# Fitting a Minibinder to a DUF4154 Domain-Containing Protein

The surface that this minibinder covers on its target, a DUF4154 domain-containing protein, has an exposed strand edge, a hydrophobic patch between strands and short helices, and a rim rich in arginines. The binder meets it with one short strand, three helices and their loops. Every structure and outcome here is a computed prediction, with no experiment behind it.

Target sequence: MDCRIKGLSARAWLVVGLLALQAGLVGQAYAEPAADEHELGVTRTVVGILGYTRWPTESPVLRLCVVGSTEYADDLLNGAPQTVGSQRLEVRRVVPVDARAQVECEGIYAGQLDEAAWRKLMEQLAGRPLLTISERGELCRIGAMFCLRRRGEGAGFEVSLDSVARSGLRVNPKVLQLARHRTLP

Starting binder: QNRIIWVEEAIEQGNEEAGRALLELIKVFMGLNPDDPDYDNYDYGPSREERLEMLRELLRDYGFPEFDPER

Predicted structure:
């Protein structure tokens, strides 16, 4: 005696299909505000700067250390690409910065710090070939190489000539296209 | 002295003063100033001649072909 259940399976498929169509009504209509677009622009700009920079001793890993309180680094921490050129990219928050933790970083991304804390960090890392990028413009006066500026959907930047010259790094001048490309559609 | 260049502003101005600022920035990026602290310490990557050729190409791309980095 064979019993077969068929009608319920057909209705179960229709219900599942309707639920899948309705899932789009709950969250897909909402996009995040303009801050998400700027934050993605920060990630692209920082990754671009990393890709145009060369260190005297190249590591198979580029370690970008995020320090201080940041407004625009969440996508960089969570959504950065796995590689930059032939190197792996690792992005992590380093806390606390003023501890004697062994900071093995090729780059620093700085948010808001006390100026004294920043100066102390720069003294501790003096002489190391270190790429320094800040979302705070004032740090370029006191040792940061690149300081991000708001520019439409993306991030522009300023450059400290003295900080670059003292860094021991070379930067491919194509990095300037990050600003020019955003201006030219 | 610590000179800070706003890259987008310099590109948009496009005048001779902005072009000289961008040229100085590019020379610092590429280690092409003999007075830079690390001018002779970089012993890998593109040769000096290759870097000078990249500079000439970039000057053309930015519209400043009259600058000869070797003058």
């Amino acid at each position: 005696m064979d019993c077969r259940i068929k009608g319920l399976s057909a209705r179960a498929w229709l219900v599942v299909g309707l639920l899948a169509l309705q899932a789009g009504l709950v969250g897909q209509a909402y996009a995040e505000p303009a801050a998400d677009e700027h934050e993605l622009g920060v990630t692209r700009t920082v990754v671009g700067i990393l890709g145009y920079t060369r260190w005297p001793t190249e590591s198979p890993v580029l370690r970008l250390c995020v320090v201080g309180s940041t407004e625009y680094a969440d996508d960089l921490l969570n959504g950065a690409p796995q590689t930059v050129g032939s190197q792996r990219l690792e992005v992590r928050r380093v806390v606390p910065v003023d501890a004697r933790a062994q900071v093995e970083c090729e780059g620093i991304y700085a948010g808001q710090l006390d100026e004294a804390a920043w100066r102390k960090l720069m003294e501790q890392l003096a002489g190391r070939p270190l790429l320094t990028i800040s979302e705070r413009g004032e740090l370029c006066r006191i040792g940061a190489m690149f300081c991000l500026r708001r520019r439409g959907e993306g991030a522009g930047f300023e450059v400290s000539l003295d900080s670059v010259a003292r860094s021991g790094l070379r930067v491919n001048p194509k990095v300037l296209q990050l600003a020019r490309h955003r201006t030219l559609p | 002295q610590n000179r800070i260049i706003w890259v987008e502003e310099a590109i948009e101005q496009g005048n001779e003063e902005a072009g000289r600022a961008l040229l100085e920035l590019i020379k610092v990026f590429m280690g092409l100033n003999p007075d830079d602290p690390d001018y002779d310490n970089y012993d890998y990557g593109p040769s000096r001649e290759e870097r000078l050729e990249m500079l000439r190409e970039l000057l053309r791309d930015y519209g400043f072909p009259e600058f000869d980095p070797e003058r």

Each candidate is made from the reference, the best design so far, and compared with it. Swaps are always in the binder. It has 71 residues, so any higher number belongs to the target, and lower-numbered target residues are identified as such.

## The strand edge and its flanks

Q: Does Arg3Leu with Tyr62Asp improve complementarity with the target?

A: No, predicted binding worsens greatly. In the binder's opening loop, Leu3 keeps the backbone hydrogen bond to target Leu161 but loses the packing that arginine had there. In the third helix, Tyr62 lay against target Leu176 and Arg180, whereas aspartate finds no lasting partner. Binder Asn2 also loses its hydrogen bonds to the backbone of Cys140 and Arg141. A short, charged side chain probably suits the greasy Leu176 poorly, though either swap could be responsible. The starting design remains the reference.

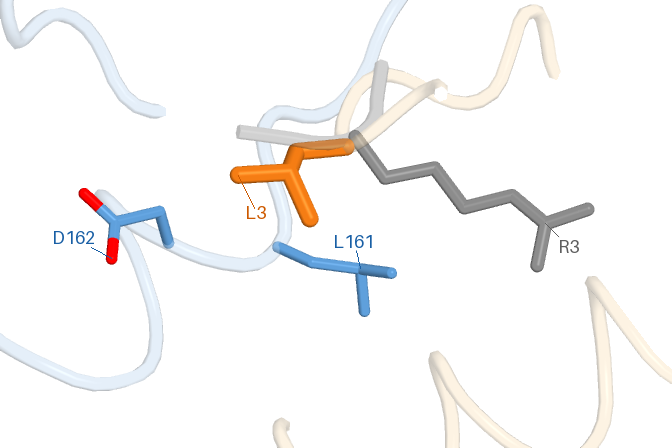
Arg3Leu beside target Leu161 and Asp162, with the old side chain gray, the new one orange and target residues blue. Each close-up shows one of several predicted models, with close polar atoms joined by dashes; the text goes by what most predictions agree on, which may be fewer bonds.

Q: With Trp6Arg and Glu8Asp, in which direction does binding move, if any?

A: Upward: predicted binding improves. On the binder's strand, Trp6 rested against target Arg149 and Glu158 and hydrogen-bonded to the latter. Arg6 keeps both neighbors and forms a salt bridge with Glu158, despite the like charge of Arg149. In the first helix, Asp8 gives up glutamate's contact with Ala179 and its hydrogen bond to the Phe157 backbone, but forms salt bridges with Arg149 and Arg151. Binder Glu9 now pairs with Arg149 too. Better charge matching plausibly explains the gain, although neither swap is tested alone. Both are carried forward.

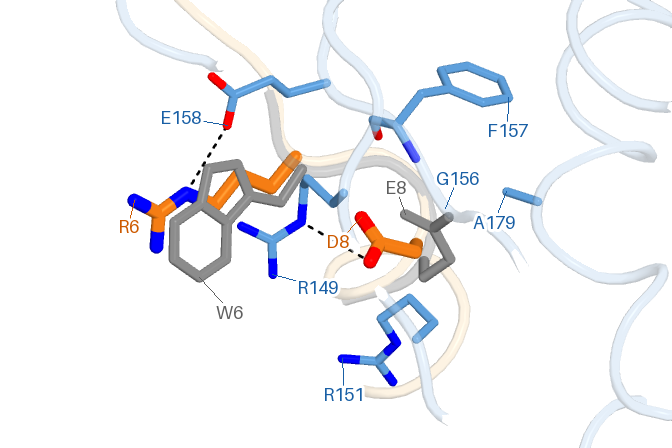
Trp6Arg and Glu8Asp near target Arg149, Arg151 and Glu158, with the old binder laid onto the new pose.

Q: Would ordering Ile5Leu with Glu12Arg give us a better binder?

A: No, an equivalent one is predicted. Strand residue 5 keeps its backbone hydrogen bond with target Val159 but stops leaning on Leu161. In the first helix, Arg12 only grazes His181, where glutamate had a salt bridge to Arg151. Binder Asp8 also loses Arg151, while binder Arg3 gains a salt bridge to Asp162, so losses and gains may cancel. Neither swap is kept.

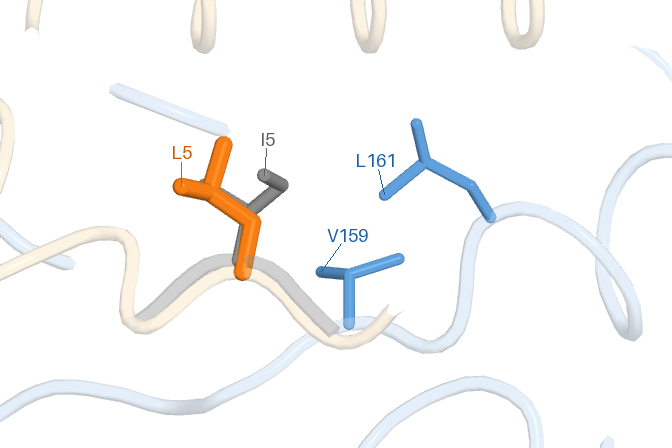
Ile5Leu with target Val159 and Leu161.

## Around target Pro173 and Ala165

Q: How does the Leu58Ser candidate bind compared with the reference?

A: It is modelled to bind much as the reference does. Leu58, in the third helix, rests on target Pro173, which the smaller serine hardly reaches. Meanwhile binder Ile11 and Tyr62 settle against Leu176, and Tyr62 hydrogen-bonds to the Pro173 backbone, perhaps making up the difference. The reference stands.

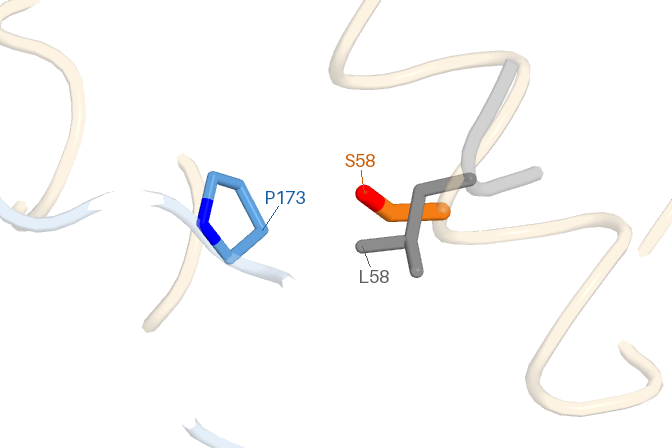
Leu58Ser next to target Pro173.

Q: Would Asp36Arg help or hurt how this binder sticks?

A: No real effect is predicted. This loop residue trades contact with target Ala165 for a salt bridge to Asp162, and binder Tyr39 replaces binder Pro37 against Ala165. Salt bridges must compete with water, which may be why this one brings no advantage. The swap is left behind.

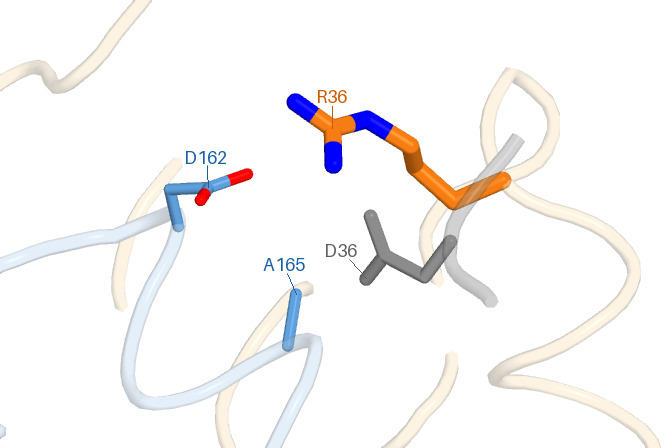
Asp36Arg with target Asp162 and Ala165.

Q: Does Leu58Ile improve the fit at the interface?

A: No, computed binding is essentially unchanged. Isoleucine sits on target Pro173 as leucine did. Binder Ile11 and Tyr62 gain packing on Leu176, while binder Pro37 leaves Ala165. With serine also tolerated, position 58 seems undemanding. The reference keeps its leucine.

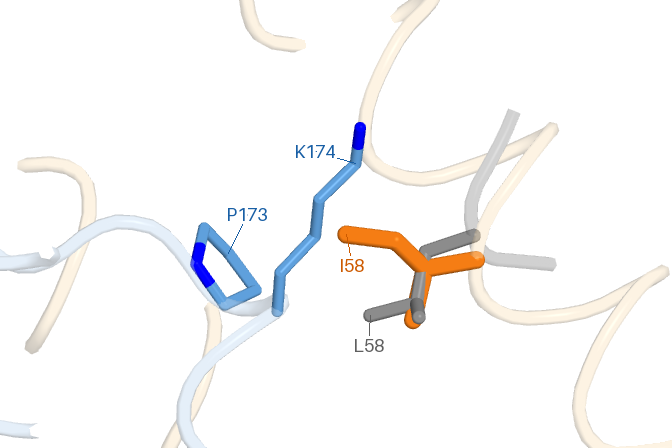
Leu58Ile beside target Pro173 and Lys174.

## The second helix and the hydrophobic patch

Q: For Met30Arg, which way does binding shift, if at all?

A: Neither way, by prediction. Met30, in the second helix, lies against target Pro173, while Arg30 instead makes a hydrogen bond with Arg170 involving the backbone. The binder shifts its pose, and its Ile5, Glu24 and Leu25 all come away from Leu161. The contacts do not explain why this costs so little. The swap is not kept.

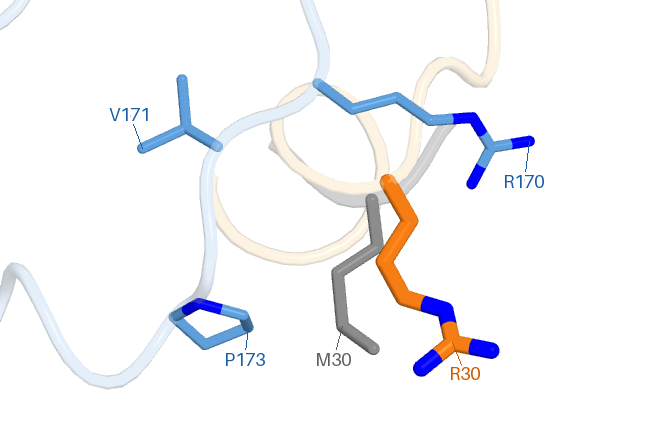
Met30Arg near target Arg170, Val171 and Pro173.

Q: Would ordering Phe29Asp with Asp38Val give us a better binder?

A: No, a far worse one is predicted. In the reference, Phe29 reaches from the second helix into a pocket of target Phe146, Val159, Val164, Val171, Val175 and Leu176, and its backbone pairs with Val171. Binder Asp38, in a loop, hydrogen-bonds to the Gly168 backbone. The candidate cannot be placed reliably on the target, so its new contacts are unknown. The cost of burying a negative charge in that oily pocket is a likely cause, though Asp38Val may contribute. Both swaps are dropped.

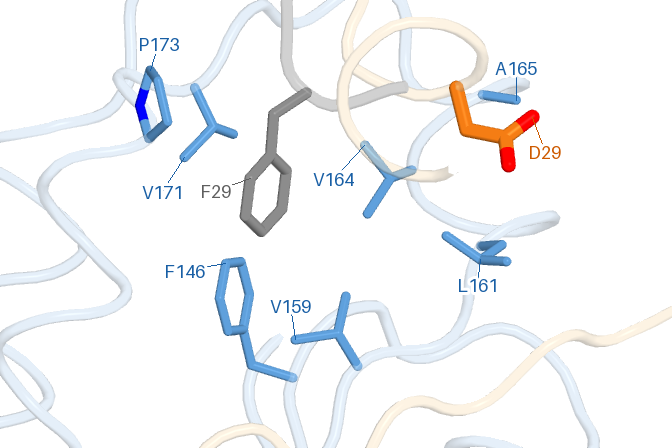
Phe29Asp laid onto the earlier design's pose, among target residues including Phe146, Val159, Val164 and Val171.

## The margins of the interface

Q: How does the candidate with Arg3Glu and Arg20Ile compare with the reference?

A: It is expected to bind about as tightly. Despite the reversed charge, loop residue 3 keeps both its backbone hydrogen bond and its packing with target Leu161, suggesting that charge matters little here. Residue 20, in the second helix, has no stable contact with the target in either form. The reference is unchanged.

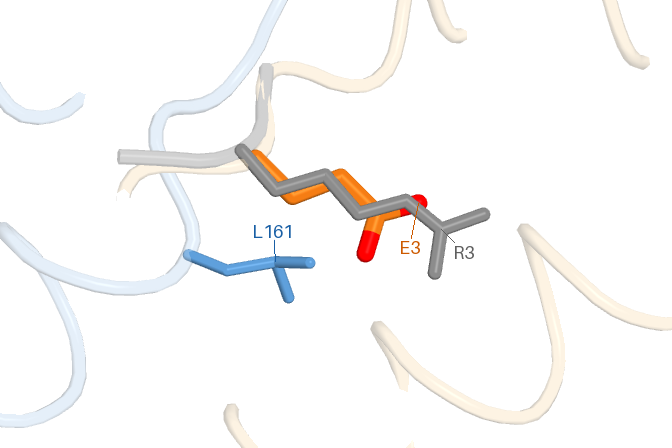
Arg3Glu beside target Leu161.

Q: Would Glu57Asp with Arg71Met help or hurt the binder's grip?

A: Probably neither, according to the prediction. Position 57 in the third helix and position 71 at the chain's end make no lasting contact with the target before or after. Binder Tyr62 gains packing on Leu176 without evident benefit. Neither swap goes forward.

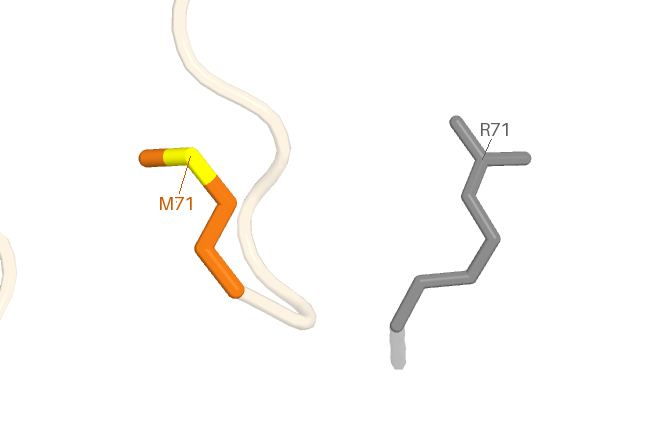
Arg71Met, with the old binder laid onto the new pose and no target residue close enough to draw.

## The third helix and the neighboring pocket

Q: Does Leu58Ser with Tyr62Leu improve complementarity?

A: Yes, predicted binding improves. In the reference, Tyr62 only brushes the target, whereas Leu62 nestles against Leu176, Gln177 and Arg180. Ser58 keeps leucine's contact with Pro173 and adds a hydrogen bond to its backbone. Along the same helix, binder Met54 reaches Pro173 and binder Asp61 gains a backbone hydrogen bond with Arg180. Since Leu58Ser alone made no difference, Tyr62Leu appears to matter, by itself or together with the serine. The smaller side chains may let the helix seat more closely. Both enter the reference.

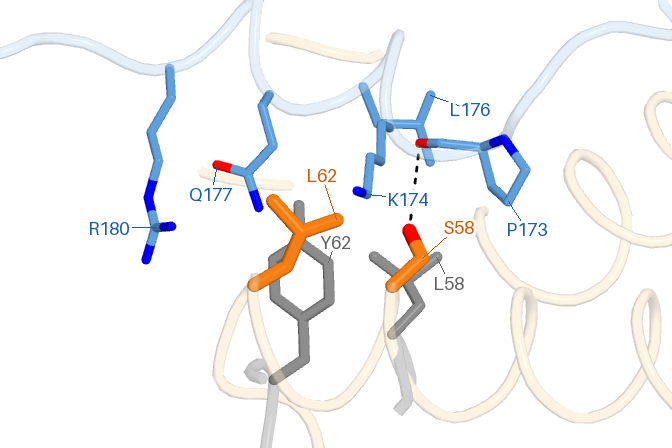
Leu58Ser and Tyr62Leu near target Pro173, Leu176, Gln177 and Arg180, with the old binder laid onto the new pose.

Q: With Ile4Thr and Phe29Gln, what is the direction of any change in binding?

A: No clear change is computed. On the strand, Thr4 loses isoleucine's contact with target Arg141, but touches Val159 and hydrogen-bonds to Glu158. Gln29 gives up most of the ring's pocket contacts, yet keeps the backbone pairing with Val171 and adds a hydrogen bond to that backbone. Binder Leu25 also gains Leu176. The ring is thus replaceable in this setting, which suggests that any harm from Asp29 came from its charge or short reach. These swaps are not kept.

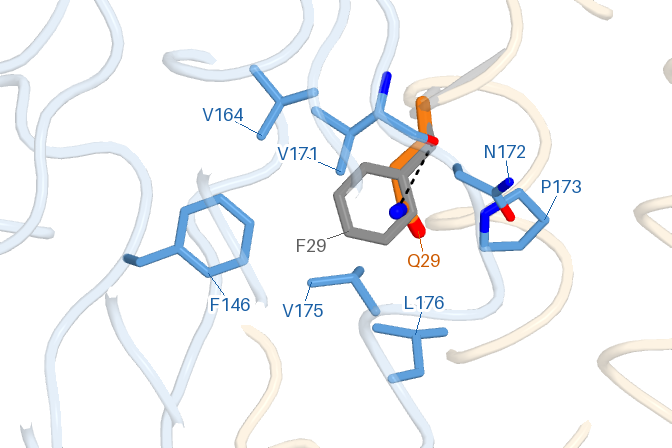
Phe29Gln among target residues including Phe146, Val164, Val171 and Leu176.

Q: Would ordering Leu55Ser give us a better binder than we have now?

A: Yes, a better binder is predicted. This third-helix residue only skims target Pro173 as either leucine or serine, so its own contacts do not explain the result. The gains lie elsewhere: binder Met30 and Arg51 come to rest on Arg170, and binder Tyr44 hydrogen-bonds to the Gly168 backbone. The smaller side chain may allow its surroundings to adjust toward that target loop. The swap is carried forward.

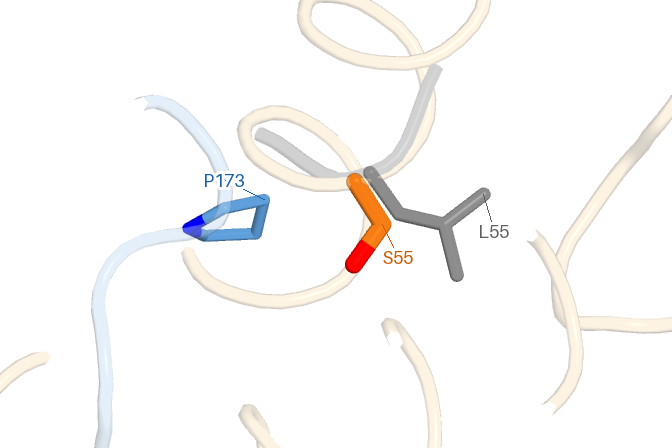
Leu55Ser near target Pro173.

## The target's charged rim

Q: How does the candidate with Asn2Arg and Arg6His bind relative to the reference?

A: It is modelled to bind about equally well. In the opening loop, Asn2 hydrogen-bonds to target Ser160 and the backbone of Cys140 and Arg141. Arg2 exchanges these bonds for a salt bridge to Asp162, close to the like charge of Arg166. On the strand, His6 replaces the Glu158 salt bridge with a hydrogen bond and no longer crowds Arg149. Each swap seems to bring both a benefit and a cost. The reference stays.

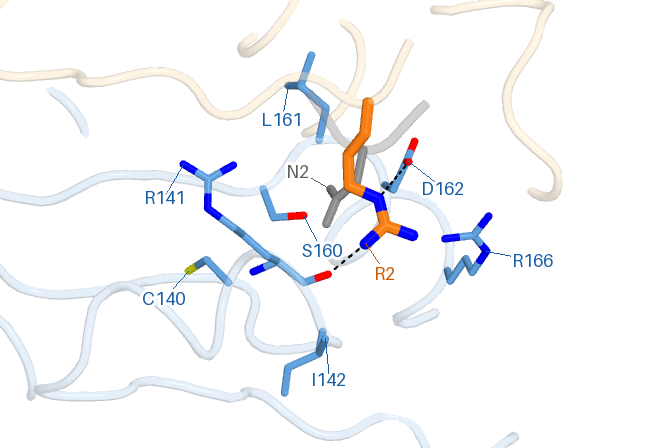
Asn2Arg near target residues including Cys140, Arg141, Ser160, Asp162 and Arg166.

Q: Would Ile11Leu with Ser58Val help or hurt how the binder sticks?

A: No real effect is expected. In the first helix, Leu11 presses on target Ala179 and Arg180, which isoleucine scarcely reached. Val58 touches Lys174 as well as Pro173 but cannot make serine's hydrogen bond. Binder Met30, Met54 and Asp61 lose contacts with Arg170, Asn172 and Gln177 respectively, possibly offsetting the new packing. Neither swap is kept.

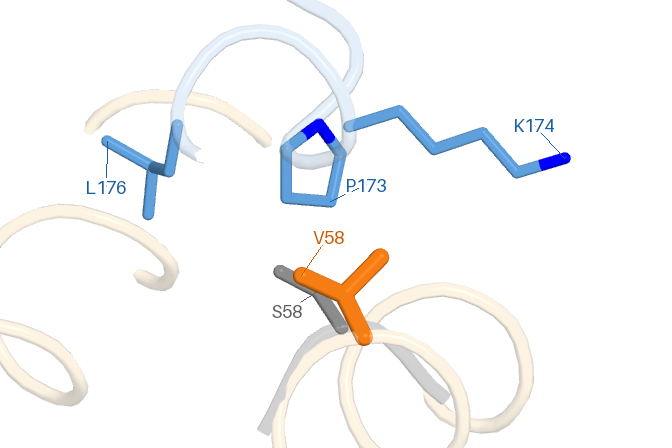
Ser58Val beside target Pro173, Lys174 and Leu176.

## The whole interface

The best design in the series carries Trp6Arg, Glu8Asp, Leu55Ser, Leu58Ser and Tyr62Leu. It is predicted to bind far better than the start, and its interface is modelled with confidence.

Final binder: QNRIIRVDEAIEQGNEEAGRALLELIKVFMGLNPDDPDYDNYDYGPSREERLEMSRESLRDLGFPEFDPER

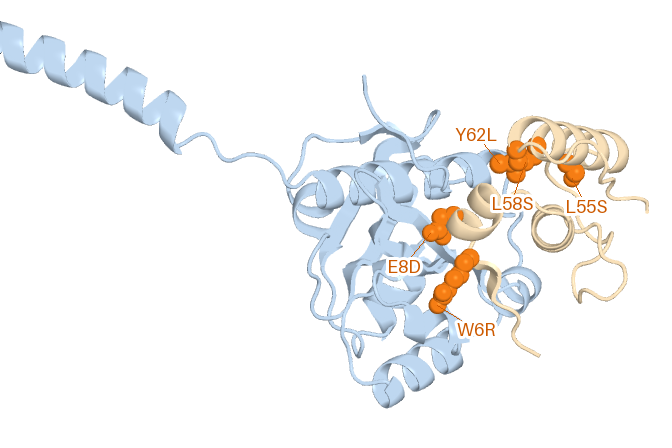
The final complex, with the target pale blue, the binder pale orange and side chains that differ from the start as orange spheres.

Along the target's strand edge, the predictions favor a binder whose residues 3, 5 and 7 pair backbone to backbone with Leu161, Val159 and Phe157. Beside it they favor matched charges: binder Arg6 facing Glu158, and binder Asp8, Glu9 and Glu12 facing Arg149 and Arg151. New salt bridges to Asp162 come with no net predicted gain.

Over the hydrophobic patch, the favored design uses its nonpolar Val7, Leu25, Ile26, Val28 and Phe29. Neutral glutamine is tolerated at 29, at least alongside Thr4. In the third helix, the predictions favor leucine at 62 against target Leu176, tested with serine at 58, and a small serine at 55. Position 58 otherwise accepts several side chains.

The main thing to avoid appears to be aspartate at binder position 29 or 62, where it would face hydrophobic target residues. Both large predicted losses include such a swap, although each comes with a second swap that may share the blame.